Biochemist: The target is SdhE, an FAD assembly factor from Alphaproteobacteria, and the binder is a nanobody, numbered sequentially along its chain.

Target: MIEENRLRRLKFRAWHRGTKEADLMVGGFFDAHAASFTEEQADLFEALLEEEDVDIMAWAIGVAPCPARYEGAMMDAMRKLDYVPIAK

Starting nanobody: QVQLVESGGGLVQPGGSLRLSCVDSRSTGGYFILNWYRQAPGKERELVAALLSSGLAFYADSVKGRFTISRDNAKNTVYLQMRDLKPEDTAVYYCNLLLLGRGERAPWGQGTQVTVSS

Predicted structure:
């Protein structure tokens, strides 16, 4: 069970990356999937937030493979890019 | 309807250059990513370059430093400038759009053949 204060901190970090694209990809993913995170997935997501935004985006877009530790259901879901809001 | 037409392919010697074009006959607005893919015979289609609407570009490792993706908004045209071409770059090249919000893609075009051979 993931504590509510931890989820609030992760949400804040996910949405405050410093560029619109990174906010939408990382924050949008968090909002769509965080309710279903296991403790392991929350730990993995938190580790992902420490990576450079350009690297995270390259992995999610699919132009580069991610480090092996991130391969799995969470990264597969990130690669779908169906959670990025329309910016019009 | 979005209709993408690729052109600019051809036969070129190793070390040569080509610039591929992809024309979007409609201004769609609201795209997130413009992409170039390639597919060699017997292989899966692979993403080689992506351009976000902000102008930030991403490249597969196999083409970094040799390919440049760009867009001319006035002409609704996406380019892939390819330099220092190698035989392994031989493939049919396709452009595509990823639209925001739903992950929807434009229909695939016919592509443009690039052949790198001496």
């Amino acid at each position: 069970m993931i504590e509510e204060n931890r989820l609030r901190r992760l949400k804040f970090r996910a949405w405050h990356r410093g560029t619109k694209e990174a906010d939408l990809m990382v924050g949008g993913f968090f909002d769509a999937h965080a309710a279903s995170f296991t403790e392991e997935q929350a730990d993995l997501f938190e580790a992902l937030l420490e990576e450079e935004d350009v690297d995270i985006m390259a992995w999610a877009i699919g132009v580069a493979p991610c480090p092996a530790r991130y391969e799995g259901a969470m990264m597969d879901a990130m690669r779908k890019l169906d959670y990025v809001p329309i910016a019009k | 309807q979005v209709q993408l037409v690729e052109s600019g392919g051809g036969l070129v010697q190793p070390g040569g250059s080509l610039r591929l074009s992809c024309v979007d006959s409609r201004s769609t607005g609201g795209y997130f990513i413009l992409n170039w893919y390639r597919q060699a015979p017997g292989k899966e289609r692979e993403l080689v370059a992506a351009l976000l609407s902000s102008g930030l570009a991403f490249y597969a490792d196999s083409v970094k430093g040799r390919f440049t993706i760009s867009r001319d908004n006035a002409k609704n045209t996406v380019y892939l400038q390819m330099r220092d071409l190698k035989p392994e770059d031989t493939a049919v090249y396709y452009c595509n759009l990823l639209l925001l919000g739903r992950g929807e893609r434009a229909p695939w075009g016919q592509g443009t053949q690039v052949t790198v051979s001496s």

Where is the site?

Structural biologist: It spans the target's helical residues Glu21, Met25, Val54, Met57, Ala58 and Ile61, plus loop residues Gly62, Val63 and Leu81 through Ile86. All structures and binding changes here are computed, with nothing measured at the bench. Each mutant is built on and compared with the incumbent, the best design so far.

Biochemist: The binder's Phe58, in CDR2, lies against the target's Val54, Met57, Ala58, Ile61 and Val63. Does Phe58Asn improve complementarity?

Structural biologist: No, predicted binding worsens sharply, and the binder cannot be placed reliably. A small polar amide probably cannot replace a ring covering so much hydrophobic surface.

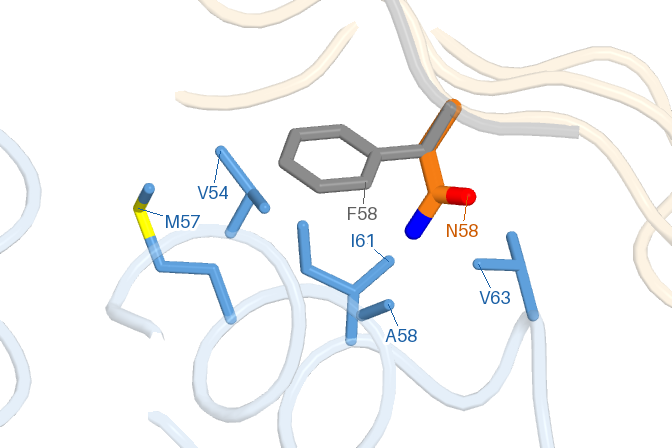
Phe58Asn laid onto the earlier pose beside target Val54, Met57, Ala58, Ile61 and Val63, with the old side chain gray, the new one orange and target residues blue. Throughout, dashed lines are the polar contacts of just the one model drawn; the description keeps to bonds found in a majority of the models.

Biochemist: Gly101 in CDR3 makes a backbone-to-backbone hydrogen bond with the target's Val84. Should Gly101Lys bind worse than the incumbent?

Structural biologist: No, it should bind about the same. Lysine rests against the target's Ile86, perhaps offsetting the hydrogen bond, which no longer appears. Glycine stays.

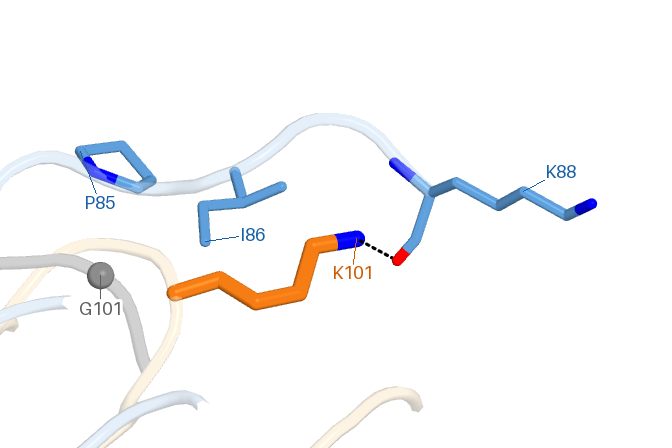
Gly101Lys, with the old binder laid onto the new pose, near target Pro85, Ile86 and Lys88.

Biochemist: Leu56 in CDR2 grazes the target's Met57, and Leu100 in CDR3 grazes its Val84. How does Leu56Gly with Leu100Ala affect the bound state?

Structural biologist: It is essentially unaltered in the prediction. Gly56 has no persistent contact, while Ala100 meets the target's Ile86. The leucines may contribute little here, or the changes may cancel. Neither mutation is kept.

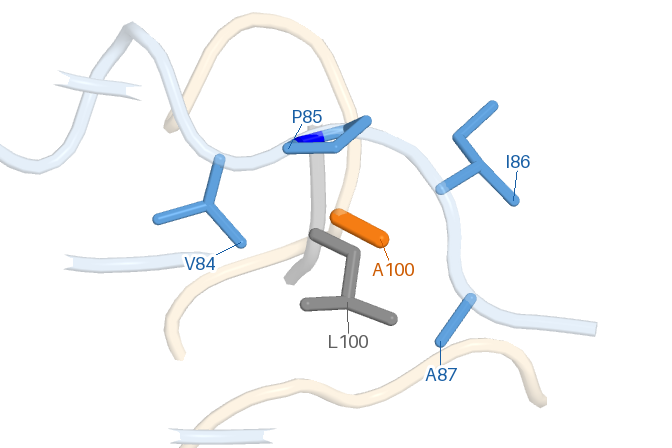
Leu100Ala beside target Val84, Pro85, Ile86 and Ala87.

Biochemist: Back to Phe58 and the hydrophobic patch around the target's Met57 and Ile61. Does binding get worse or better with Phe58Arg?

Structural biologist: Much worse, the prediction says, with no dependable placement. Arginine is large, but presumably pays heavily for bringing a charge onto nonpolar surface.

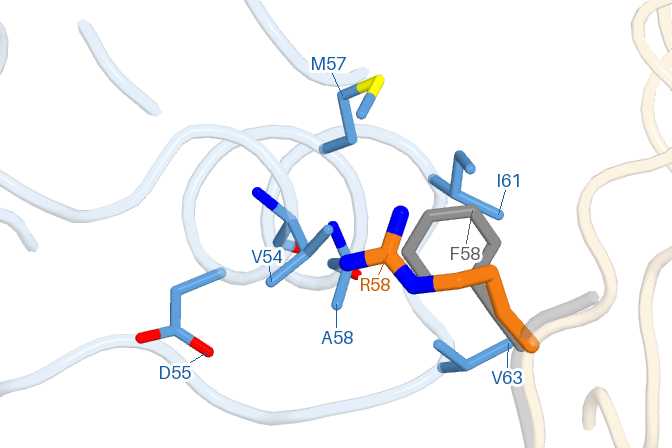
Phe58Arg laid onto the earlier pose beside target Val54, Asp55, Met57, Ala58, Ile61 and Val63.

Biochemist: Ile33 in CDR1 contacts the target's Ile61, and Leu52 in CDR2 leans on its Glu21. How does Ile33Leu with Leu52Thr compare in affinity?

Structural biologist: It outperforms the incumbent in predicted affinity and replaces it, so both mutations carry forward. Leu33 still contacts Ile61, Thr52 adds a hydrogen bond to Glu21, and the binder's Leu56 settles against the target's Met57. A hydroxyl plausibly suits a carboxylate better than leucine does, but neither mutation can be credited alone.

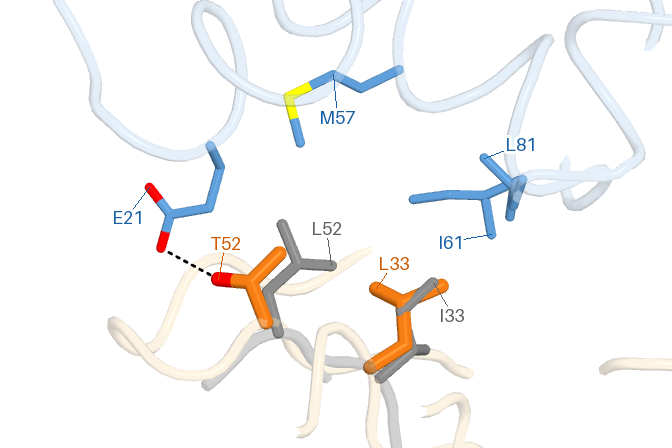
Leu52Thr and Ile33Leu with target Glu21, Met57, Ile61 and Leu81.

Biochemist: Leu98 in CDR3 sits against the target's Leu81. Is Leu98Gln a stronger binder?

Structural biologist: No, it is expected to bind about as well. Glutamine keeps the Leu81 contact, suggesting that a polar group is tolerated on a side chain of similar size. Leucine remains.

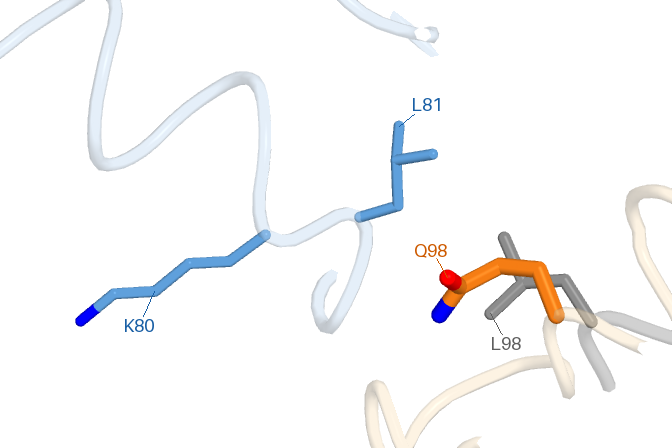
Leu98Gln beside target Lys80 and Leu81.

Biochemist: In CDR2, Ser54 hydrogen-bonds to the target's Glu21, and Tyr59 just brushes its Val63. Does Ser54His with Tyr59Thr improve the fit?

Structural biologist: No, computed binding is about unchanged. His54 trades the hydrogen bond for packing against the target's Lys20 and Glu21, which may compensate, and Thr59 stays marginal to Val63. The incumbent stands.

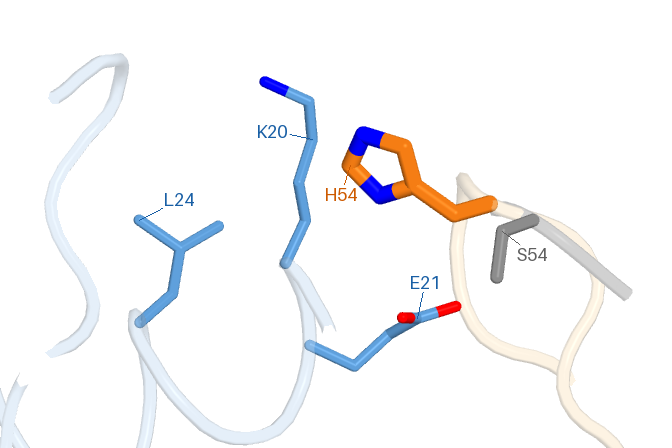
Ser54His near target Lys20, Glu21 and Leu24.

Biochemist: Tyr59 still only skims the target's Val63. Should Tyr59Trp bind worse than the incumbent?

Structural biologist: Yes, it should bind worse. Tryptophan is just as peripheral, and the binder's framework Leu47 gains contact with the target's Gly62. Those contacts do not explain the loss.

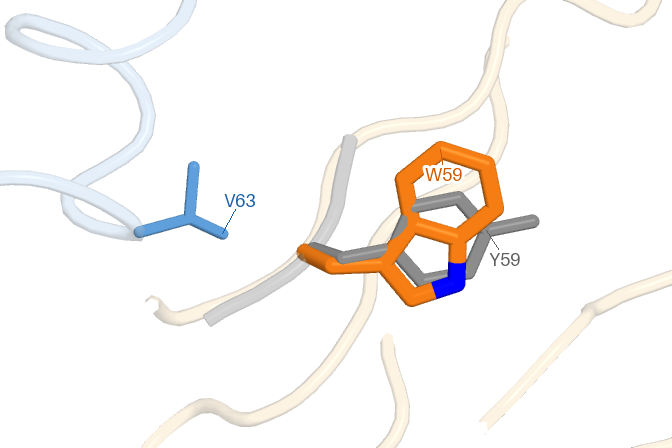
Tyr59Trp beside target Val63.

Biochemist: The binder's Thr52 both touches and hydrogen-bonds to the target's Glu21. What does Thr52Asp do to the bound state?

Structural biologist: It is predicted to destabilise it. Aspartate still touches Glu21, putting negative charges close together. The binder's Ser53 gains a hydrogen bond to Glu21, but Ser54 loses its own, and Leu56 leaves the target's Met57. Repulsion probably unsettles the loop.

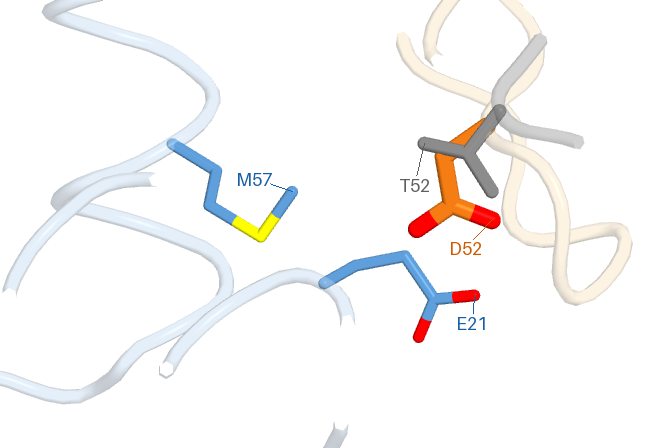
Thr52Asp with target Glu21 and Met57.

Biochemist: Take Phe58, spanning the target's patch from Val54 to Val63. Is binding worse or better with Phe58Ser?

Structural biologist: Far worse, by prediction, and no trustworthy arrangement emerges. Serine likely leaves most of that hydrophobic surface uncovered.

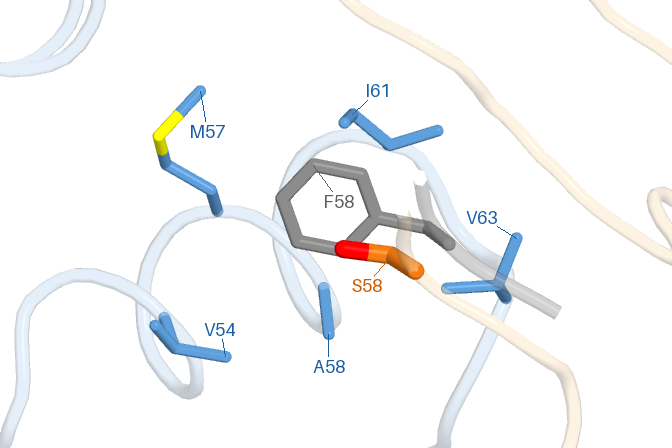
Phe58Ser with target Val54, Met57, Ala58, Ile61 and Val63.

Biochemist: The binder's Leu56 now rests on the target's Met57. How does Leu56Phe compare with the incumbent?

Structural biologist: It falls short in modelled affinity. The ring contacts the target's Thr19 and Glu21 instead. It may fit poorly beside Met57 and so end up among polar neighbours. Since glycine was tolerated in an earlier pair, bulk seems the likelier problem.

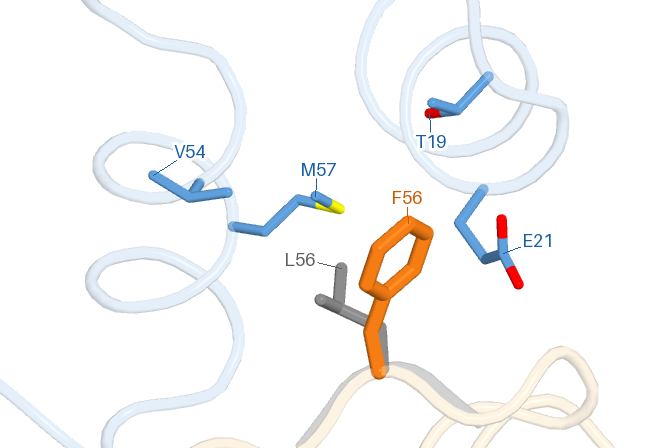
Leu56Phe near target Thr19, Glu21, Val54 and Met57.

Biochemist: Phe58Trp keeps an aromatic ring where phenylalanine meets the target's Val54, Met57, Ala58, Ile61 and Val63. Is it a stronger binder?

Structural biologist: No, it is predicted to be much weaker, without a credible docked position. The larger indole may not fit. With asparagine, arginine and serine also faring badly, the patch seems to need phenylalanine's shape as well as its hydrophobicity.

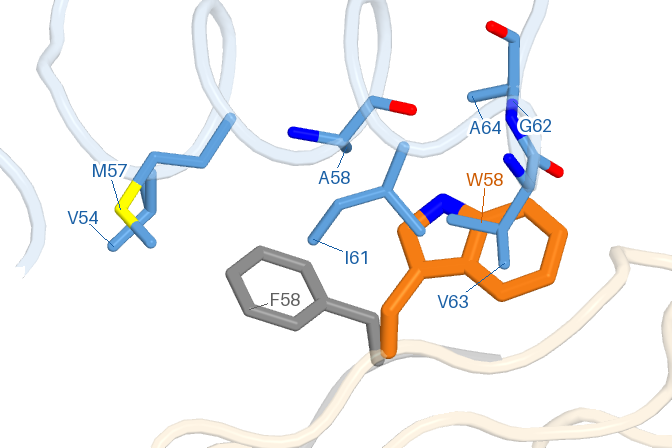
Phe58Trp laid onto the earlier pose beside target Val54, Met57, Ala58, Ile61, Gly62, Val63 and Ala64.

Biochemist: Thr52 hydrogen-bonds to the target's Glu21, while Arg102 in CDR3 makes only glancing contact with its Asp82. Does Thr52Pro with Arg102His improve complementarity?

Structural biologist: No, modelled binding worsens greatly, and the binder's position becomes uncertain. Proline removes the hydroxyl and constrains the backbone, which could disrupt CDR2, though this pair cannot apportion the loss.

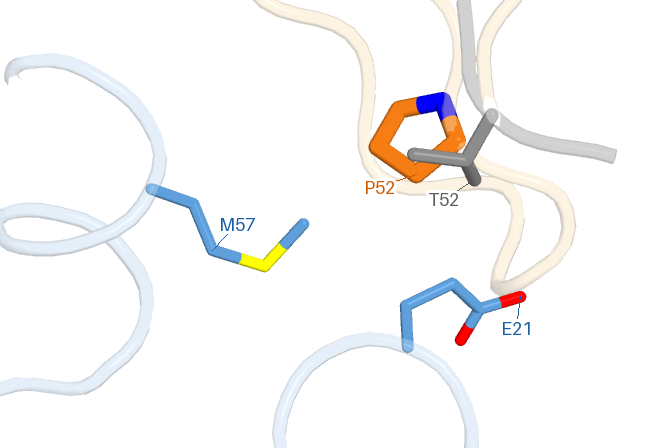
Thr52Pro with target Glu21 and Met57.

Biochemist: The binder's Ser54 offers its hydrogen bond to the target's Glu21. Should Ser54Ile bind worse?

Structural biologist: Yes, worse than the incumbent is the expectation. Isoleucine touches Glu21 without bonding to it. Histidine also gave up that bond, in a pair that held level, so the trouble may be a wholly nonpolar side chain against a charge.

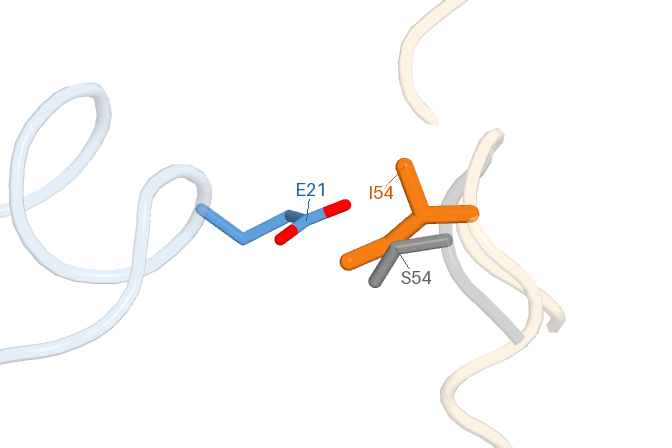
Ser54Ile beside target Glu21.

Biochemist: What is the impact of Thr52Pro alone, replacing the threonine that touches and bonds to the target's Glu21?

Structural biologist: The computed bound state is severely destabilised, again with no reliable placement. Proline is therefore enough for a loss like the pair's. The starting leucine lacked a hydroxyl too, so backbone distortion is the likelier cause.

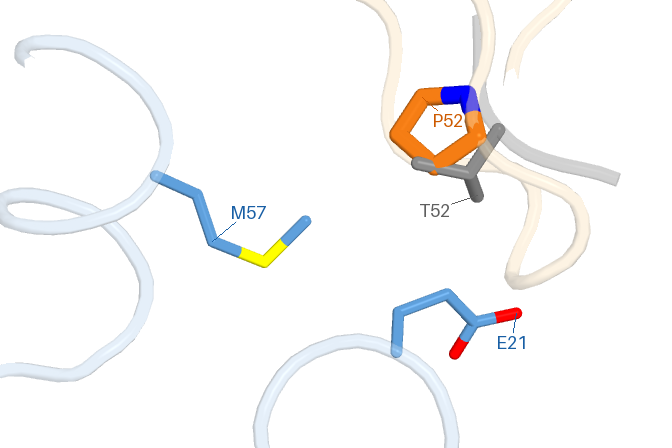
Thr52Pro alone, with target Glu21 and Met57.

Biochemist: In CDR3, Leu98 contacts the target's Leu81, and Gly103 lightly touches its Leu81 and Asp82. Is binding worse or better with Leu98Tyr and Gly103Asn?

Structural biologist: Worse, according to the prediction. Tyr98 keeps the Leu81 contact and hydrogen-bonds to the backbone of the target's Lys80, while Asn103 presses against Asp82. These added contacts do not account for the decline. Extra bulk or lost glycine flexibility might, but the mutations are not separated.

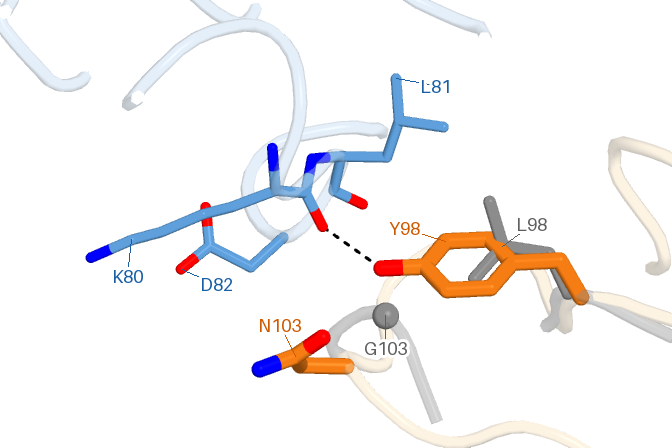
Leu98Tyr and Gly103Asn with target Lys80, Leu81 and Asp82.

Biochemist: The binder's Arg102 scarcely reaches the target's Asp82. How does Arg102Thr compare with the incumbent?

Structural biologist: Its predicted affinity is better, and it becomes the incumbent. Threonine also just grazes Asp82, so the contacts leave the gain unexplained. A shorter side chain may favor a useful CDR3 conformation, but that is conjecture.

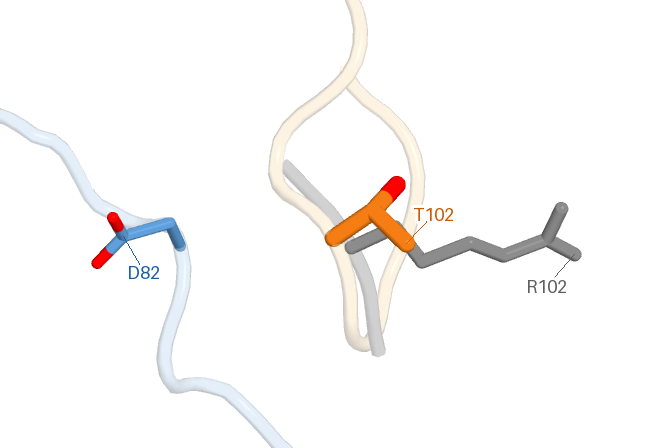
Arg102Thr beside target Asp82.

Biochemist: Which design is best overall?

Structural biologist: The one carrying Ile33Leu, Leu52Thr and Arg102Thr. It is predicted to bind far better than the starting nanobody, although confidence in its interface is only moderate.

Final nanobody: QVQLVESGGGLVQPGGSLRLSCVDSRSTGGYFLLNWYRQAPGKERELVAALTSSGLAFYADSVKGRFTISRDNAKNTVYLQMRDLKPEDTAVYYCNLLLLGTGERAPWGQGTQVTVSS

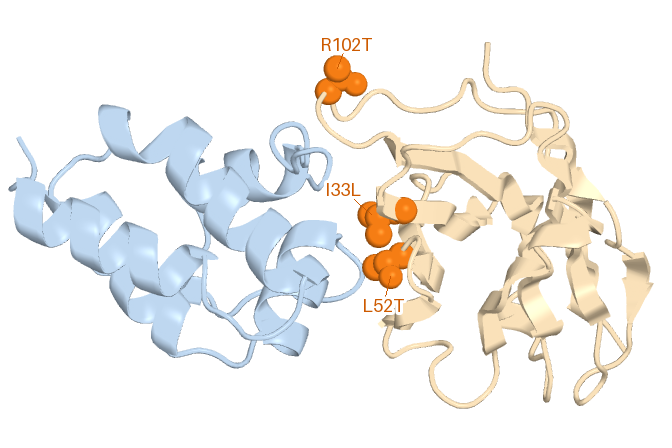
The final complex, with the target pale blue, the binder pale orange and side chains differing from the start as orange spheres.

Biochemist: What does this target want from a binder?

Structural biologist: The predictions favor phenylalanine at binder position 58, covering the target's Val54, Met57, Ala58, Ile61 and Val63. Leucines surround it, with Leu33 on Ile61, Leu47 on Ile61, Gly62 and Val63, and Leu56 on Met57.

Beside the target's Glu21, they favor neutral polar side chains. The binder's Ser54 supplies a hydrogen bond, and Thr52 sits against the glutamate, though its own bond is not evident in the final model.

Along the target's C-terminal loop, the binder's Leu98 meets Leu81, Leu100 meets Val84 and Ile86, and Gly101 bonds to the Val84 backbone, while Phe32 bridges Val84 and helical Met25. Positions 98, 100 and 101 tolerate some substitution, and threonine is preferred to arginine at 102.

The predictions chiefly disfavor replacing Phe58 or putting proline at 52. They also argue against aspartate at 52, isoleucine at 54, larger aromatic side chains at 56 or 59, and Tyr98 combined with Asn103.